Binder edits at the interface with a DUF5640 domain-containing protein

The starting design was a 77-residue minibinder, modelled with its four strands facing a DUF5640 domain-containing protein from unclassified Candidatus Epulonipiscium. Every structure and binding effect described here was predicted by computation, and none was measured.

Target sequence: MHKILLAATIIIISFYLINSHNTPDIVGTWYSEETGEKIIFNENGSVELENVNYIPKYEIITPTKMIYTINNQVFEMNFRIEDNQLYWGISEPEIFSKKKGE

Starting binder: MSFIKLTEMKSLETGKIYVLVRVLAKTEKEFKKKIDLVFKAFPEAELIHAFNNEDEYEAHILSPYNKKGYKAIKKAQ

This is the structural model for those sequences.
């Protein structure tokens, strides 16, 4: 096996291993601080929204990026979790917290 | 309690930016006004969800990003 191919393989495997150990725990219920809307990220990859007739899907691909699928269209979303707050979105992220309001 | 919230996402297939638009209003009149504003701002938008009861009107709309339309919605709020 060529050294370049082996090195590339090791890098890919290391990336997946690091992501699986360091992925923030997004699973659970979050409430938008701006709107009060609830979003639930289920462990099985489904997303629950209140009074909504569609079910988004998500897949974590890095500690700060996810795949978010709506209506069979596939998107990349930025996210991060800091101090029990979820920042979700690309340019002006929406802030969610674990508790509904005060 | 009434809003138009814009969330940007990037299409993996094309690399283009899309906007998920969530609209909430307490009355049908206010709701129709907000929906008209959204589709005027985003002419290529697609309604993907609608819900209403006596005191809550909700819609989710998906559109390719449009800078002029995005700014118009932000200014209107």
């Amino acid at each position: 096996m060529h050294k370049i191919l082996l090195a590339a393989t090791i890098i890919i495997i290391s990336f997946y291993l690091i992501n699986s150990h360091n992925t923030p725990d997004i699973v659970g219920t979050w409430y938008s601080e701006e709107t009060g809307e609830k979003i639930i990220f289920n462990e099985n990859g489904s997303v629950e929204l209140e009074n909504v007739n569609y079910i988004p899907k998500y897949e974590i691909i890095t500690p700060t990026k996810m795949i978010y699928t709506i209506n069979n269209q596939v998107f990349e979303m930025n996210f991060r979790i800091e101090d029990n707050q979820l920042y979700w979105g690309i340019s002006e992220p929406e802030i969610f917290s674990k508790k509904k309001g005060e | 309690m009434s809003f138009i919230k814009l969330t940007e996402m990037k299409s993996l297939e094309t690399g283009k930016i899309y906007v998920l638009v969530r609209v909430l209003a307490k009355t049908e009149k206010e709701f129709k006004k907000k929906i008209d504003l959204v589709f005027k701002a985003f002419p290529e938008a697609e309604l993907i969800h609608a819900f209403n009861n006596e005191d809550e009107y909700e819609a989710h709309i998906l559109s390719p990003y449009n800078k002029k339309g995005y700014k118009a919605i932000k200014k209107a709020q």

The binder's first strand and the loop after it ran alongside target V74 to E76, making backbone hydrogen bonds. Binder M9, Y18, L20 and L62 met a nonpolar patch around target I70 and F75, while I48, H49 and H60 gathered at target Y54. Binder K5, R22 and K74 formed salt bridges with target glutamates. Each variant was made from, and compared with, the parent sequence, meaning the best design up to that point.

1. K10N left predicted binding essentially unchanged and was not kept. Binder residue 10 lost its salt bridge with target E76 but retained the backbone hydrogen bond to it. The strand pairing, which needs no particular side chain, seemed to matter more than the charge.

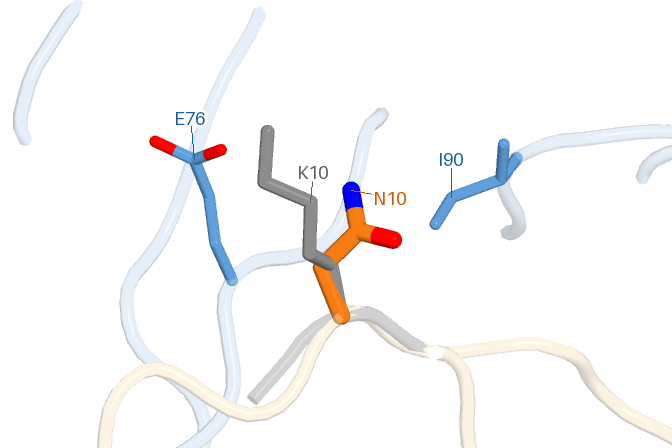
K10N near target E76 and I90, with the old side chain in gray, the new one in orange and target residues in blue. The close-ups each come from a single predicted structure, whose polar contacts are dashed; the text counts only contacts that most of the models share.

2. With M9F+L62G, predicted affinity fell sharply. In the first strand, phenylalanine reached the same target residues as methionine had (Y68, I70, F75 and M77), while glycine in strand 4 gave up leucine's contact with target F75. A cavity, a destabilized strand or a poorly fitting ring could each have contributed.

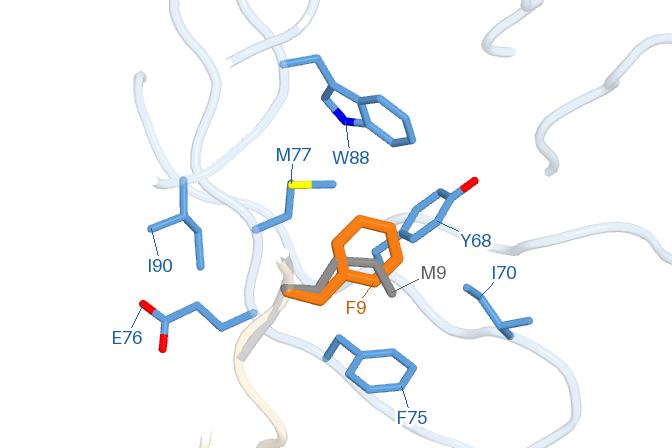
M9F among target Y68, I70, F75 and M77.

3. I48V ranked level with the parent sequence, which stayed in place. Valine in strand 3 still rested against target Y54, so the extra carbon of isoleucine apparently added little.

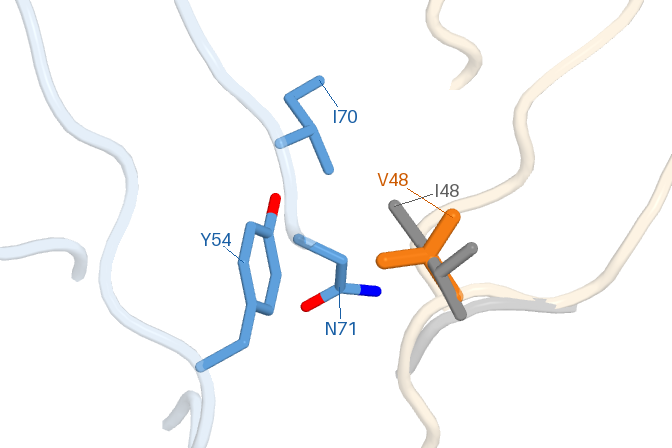
I48V beside target Y54, I70 and N71.

4. I48L+L62H ranked much lower. Binder L48 kept the contact with target Y54 and added I70, but the more polar H62 left target F75 and only grazed Q73. This was another large drop involving the removal of L62, which suggested that F75 favors a nonpolar partner there, although neither variant isolated that edit.

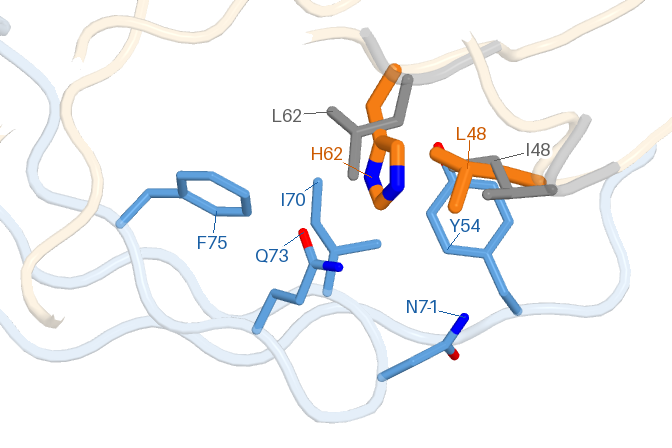
I48L+L62H with target Y54, I70, Q73 and F75.

5. L20R was expected to reduce affinity greatly. Leucine in strand 2 had touched target I70, whereas arginine formed a salt bridge with target E37, and neighboring binder R22 lost its bridge to target E94. The new ion pair probably could not repay the cost of putting a long, charged side chain in a nonpolar site next to another arginine.

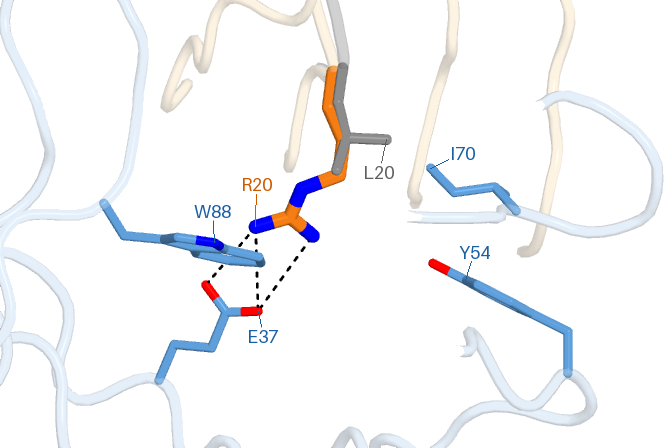
L20R near target E37, Y54 and I70.

6. H49G ranked better and became the parent sequence. Histidine in strand 3 had hydrogen-bonded to target N53 and the N51 backbone and leaned on V52 and Y54, while glycine only brushed those last two. However, binder E56 and E58 now hydrogen-bonded to target N51, and E58 reached V52. Removing the ring may have let this target loop settle against strand 4.

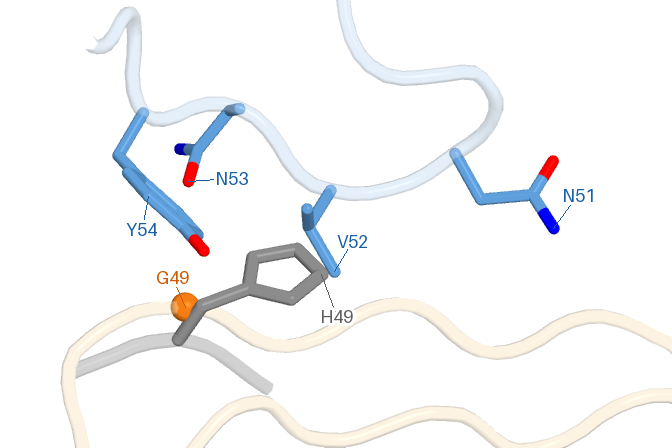
H49G at the target loop of N51, V52, N53 and Y54.

7. Predicted binding was reduced by E8A, so the edit was dropped. Glutamate in the first strand had hydrogen-bonded to target S91, while alanine made only faint contact with target M77, G89 and I90. It may have given up one hold on the target's loop without providing another.

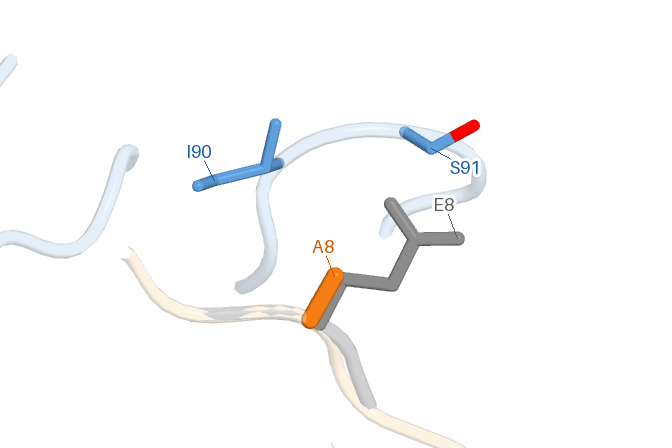
E8A beside target I90 and S91.

8. E58I+H60Y ranked far worse. In strand 4, isoleucine lost the hydrogen bond to target N51 and the contact with V52. Tyrosine traded histidine's hydrogen bond and packing with target Y54 for a hydrogen bond to E37 and contact with L49. Binder M9 also slipped off target I70, so the larger ring may have disturbed the fit, though the edits' effects could not be separated.

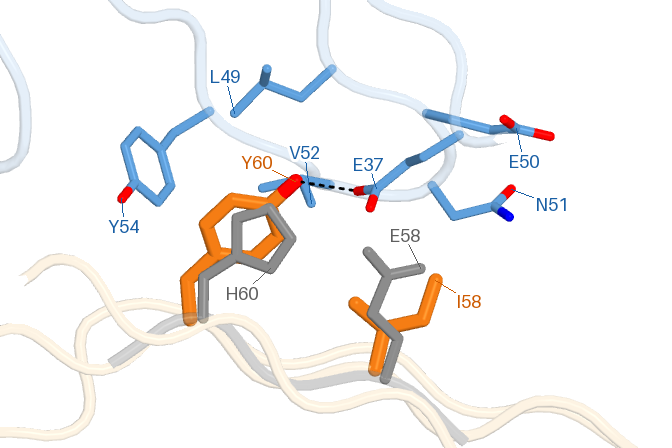
E58I+H60Y with target E37, L49, N51, V52 and Y54.

9. For E8Y+L12Y, predicted affinity held steady, and the parent sequence was retained. Binder Y8 replaced the hydrogen bond to target S91 with a backbone hydrogen bond to I90, and lay against I90 and E92. In the binder's loop, Y12 kept the backbone bond to target V74 and most of leucine's packing. Both positions appeared able to house a ring.

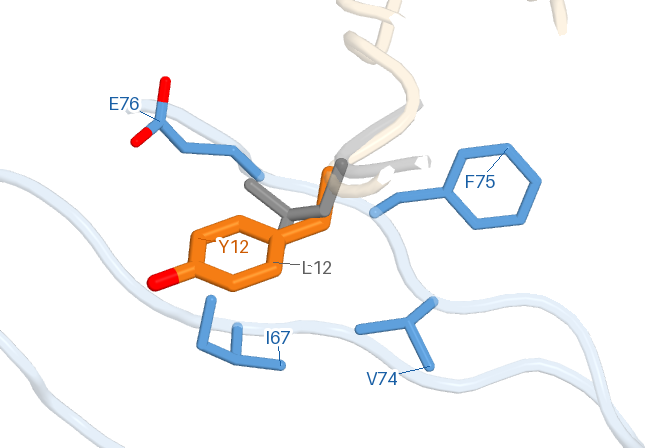
L12Y against target I67, V74, F75 and E76.

10. R22H ranked lower. Arginine in strand 2 had formed salt bridges with target E37 and E94, whereas histidine merely sat against E37. Being shorter and mostly uncharged, it was probably a poor match for this acidic pair.

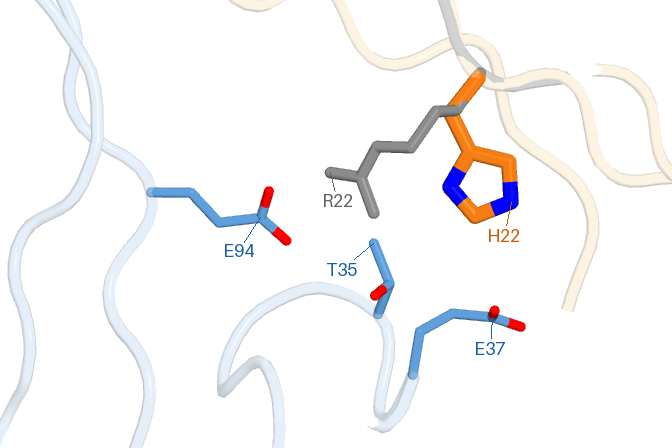
R22H near target T35, E37 and E94.

11. E8K+E46G made no real difference to predicted binding and was set aside. Binder residue 46, in strand 3, had no lasting contact with the target in either form. K8 lost the hydrogen bond to target S91 but, like Y8, made a backbone bond to I90. Position 8 thus seemed not to need a negative charge.

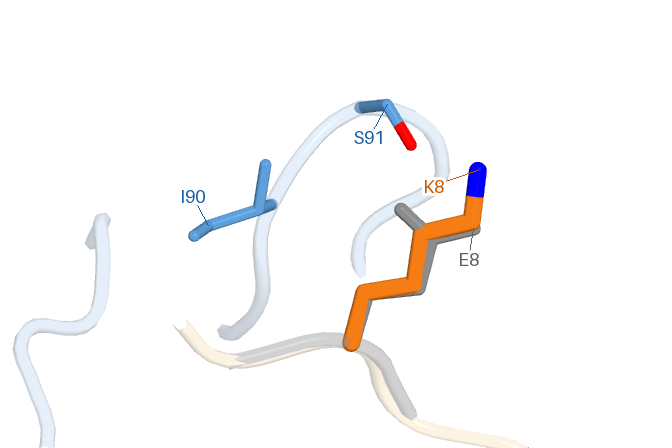
E8K next to target I90 and S91.

12. E56D neither raised nor lowered the ranking appreciably, and was not adopted. The shorter aspartate in strand 4 no longer reached target N51. That hydrogen bond, which had appeared with H49G, was therefore unlikely to explain the earlier gain by itself.

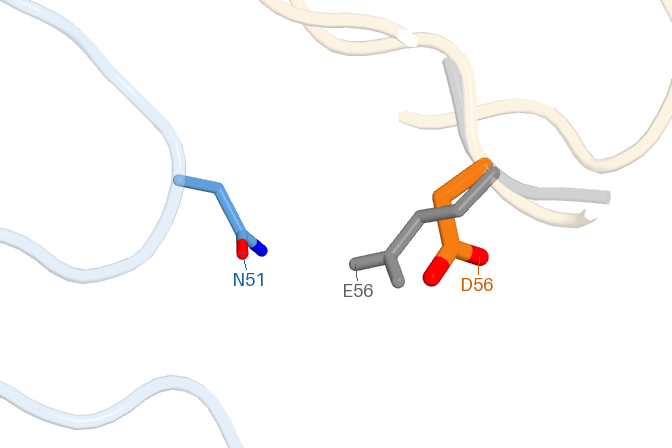
E56D with target N51.

13. Predicted affinity fell with E58Q+H60R. Binder Q58 only skimmed target E50 and N51, while R60 gained a salt bridge with target E37 but lost histidine's hydrogen bond and packing with Y54. As with L20R, a new bridge to E37 did not make up for the other changes.

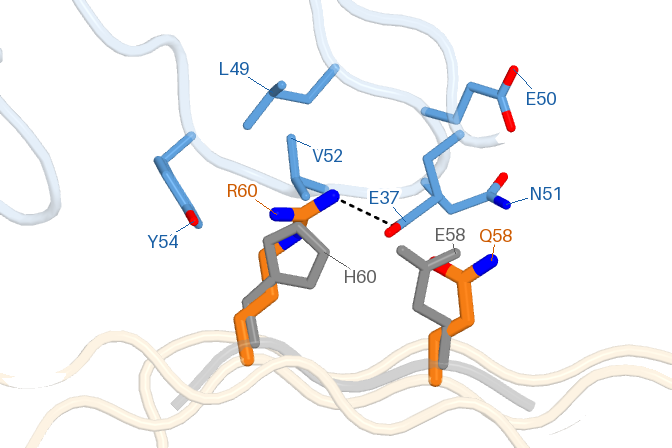
E58Q+H60R among target E37, E50, N51, V52 and Y54.

14. I17V left predicted binding where it was, and the parent sequence stood. Isoleucine in strand 2 had only just reached target I90, so little was lost when valine fell short of it.

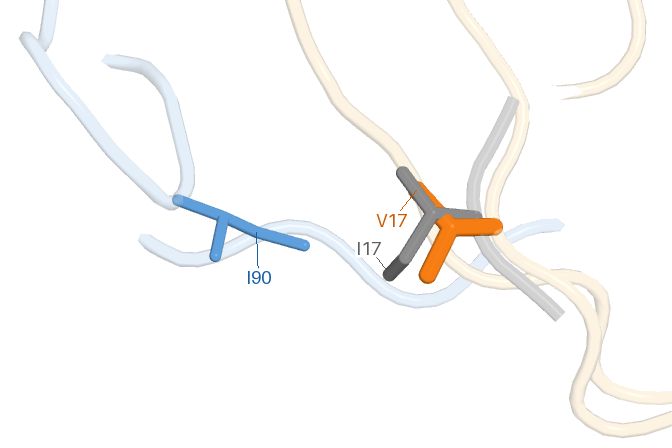
I17V near target I90.

15. L12V+E58K was expected to enhance affinity, and both edits were carried forward. Binder V12 let go of target I67 but kept the backbone bond to V74 and the packing with V74, F75 and E76. At binder position 58, a glutamate close to target E37 became a lysine that formed a salt bridge with it and hydrogen-bonded to the E50 backbone. Binder A50 also gained a backbone hydrogen bond to target N53. Relief of charge repulsion was a plausible cause, but neither edit was tested alone.

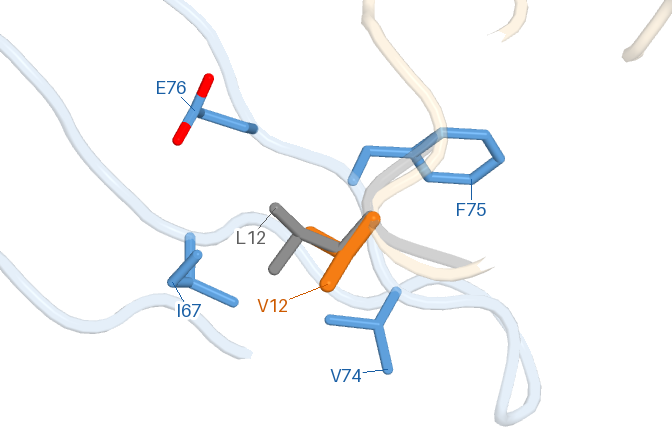
L12V beside target I67, V74, F75 and E76.

16. E8P+K58I ranked on a par with the new parent sequence and was not kept. Proline exchanged the hydrogen bond to target S91 for packing against I90. Isoleucine rested on target N51, giving up the bonds to E37 and E50. Unless proline offset a loss, avoiding a negative charge at binder position 58 may have mattered more than making a salt bridge. The result also cast suspicion on H60Y in variant 8, although the parent sequence there was different.

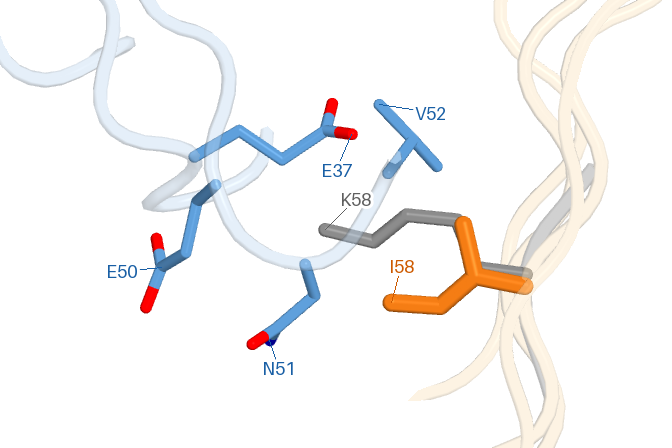
K58I with target E37, E50, N51 and V52.

17. Y18V+H60M ranked worse. Binder V18, in strand 2, still touched target F75 with a smaller side chain. M60 lay against target L49, Y54 and I70 but could not keep histidine's hydrogen bond to Y54, and binder M9 lost target I70. Every replacement of H60 had lost that bond and ranked lower, though always alongside another edit.

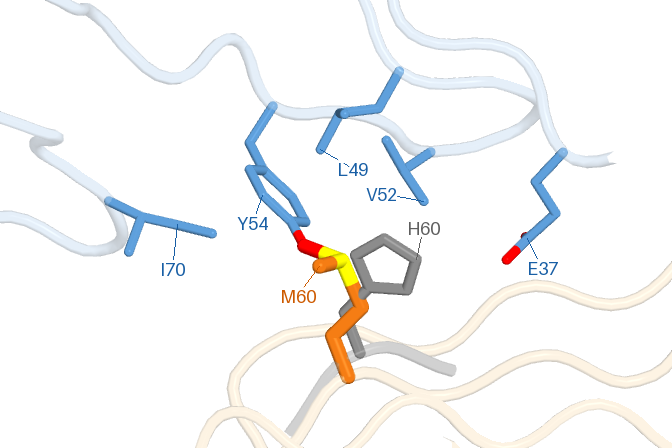
H60M among target L49, V52, Y54 and I70.

The best design overall was variant 15, carrying L12V+H49G+E58K. It ranked better than the starting design, and its interface was predicted with confidence.

Final binder: MSFIKLTEMKSVETGKIYVLVRVLAKTEKEFKKKIDLVFKAFPEAELIGAFNNEDEYKAHILSPYNKKGYKAIKKAQ

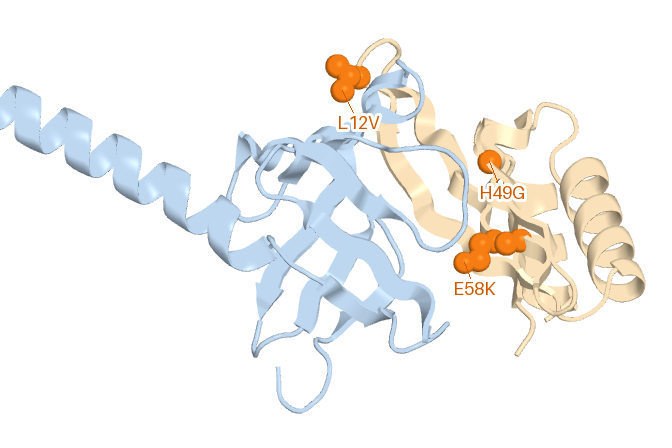
The final complex, with the target in pale blue, the binder in pale orange and the side chains that differ from the start as orange spheres.

Taken together, the predictions favored a binder that paired its backbone with target V74 and E76 and covered the patch around target I70 and F75 with hydrophobic side chains, here M9, Y18 and L62. Arginine at binder position 20 was strongly disfavored, as were both variants that put glycine or histidine at 62.

On the acidic side, the predictions favored binder R22 reaching target E37 and E94, and probably a positive or neutral residue at 58. At the target loop from N51 to Y54, they favored glycine over histidine at binder position 49, a branched nonpolar residue at 48 and, less certainly, histidine at 60. Binder positions 10, 12, 17 and 56 tolerated the changes tried, and position 8 accepted several residues that engaged target I90, though alanine ranked lower. The main thing to avoid was adding a polar bond to target E37 at the expense of existing contacts with I70 or Y54.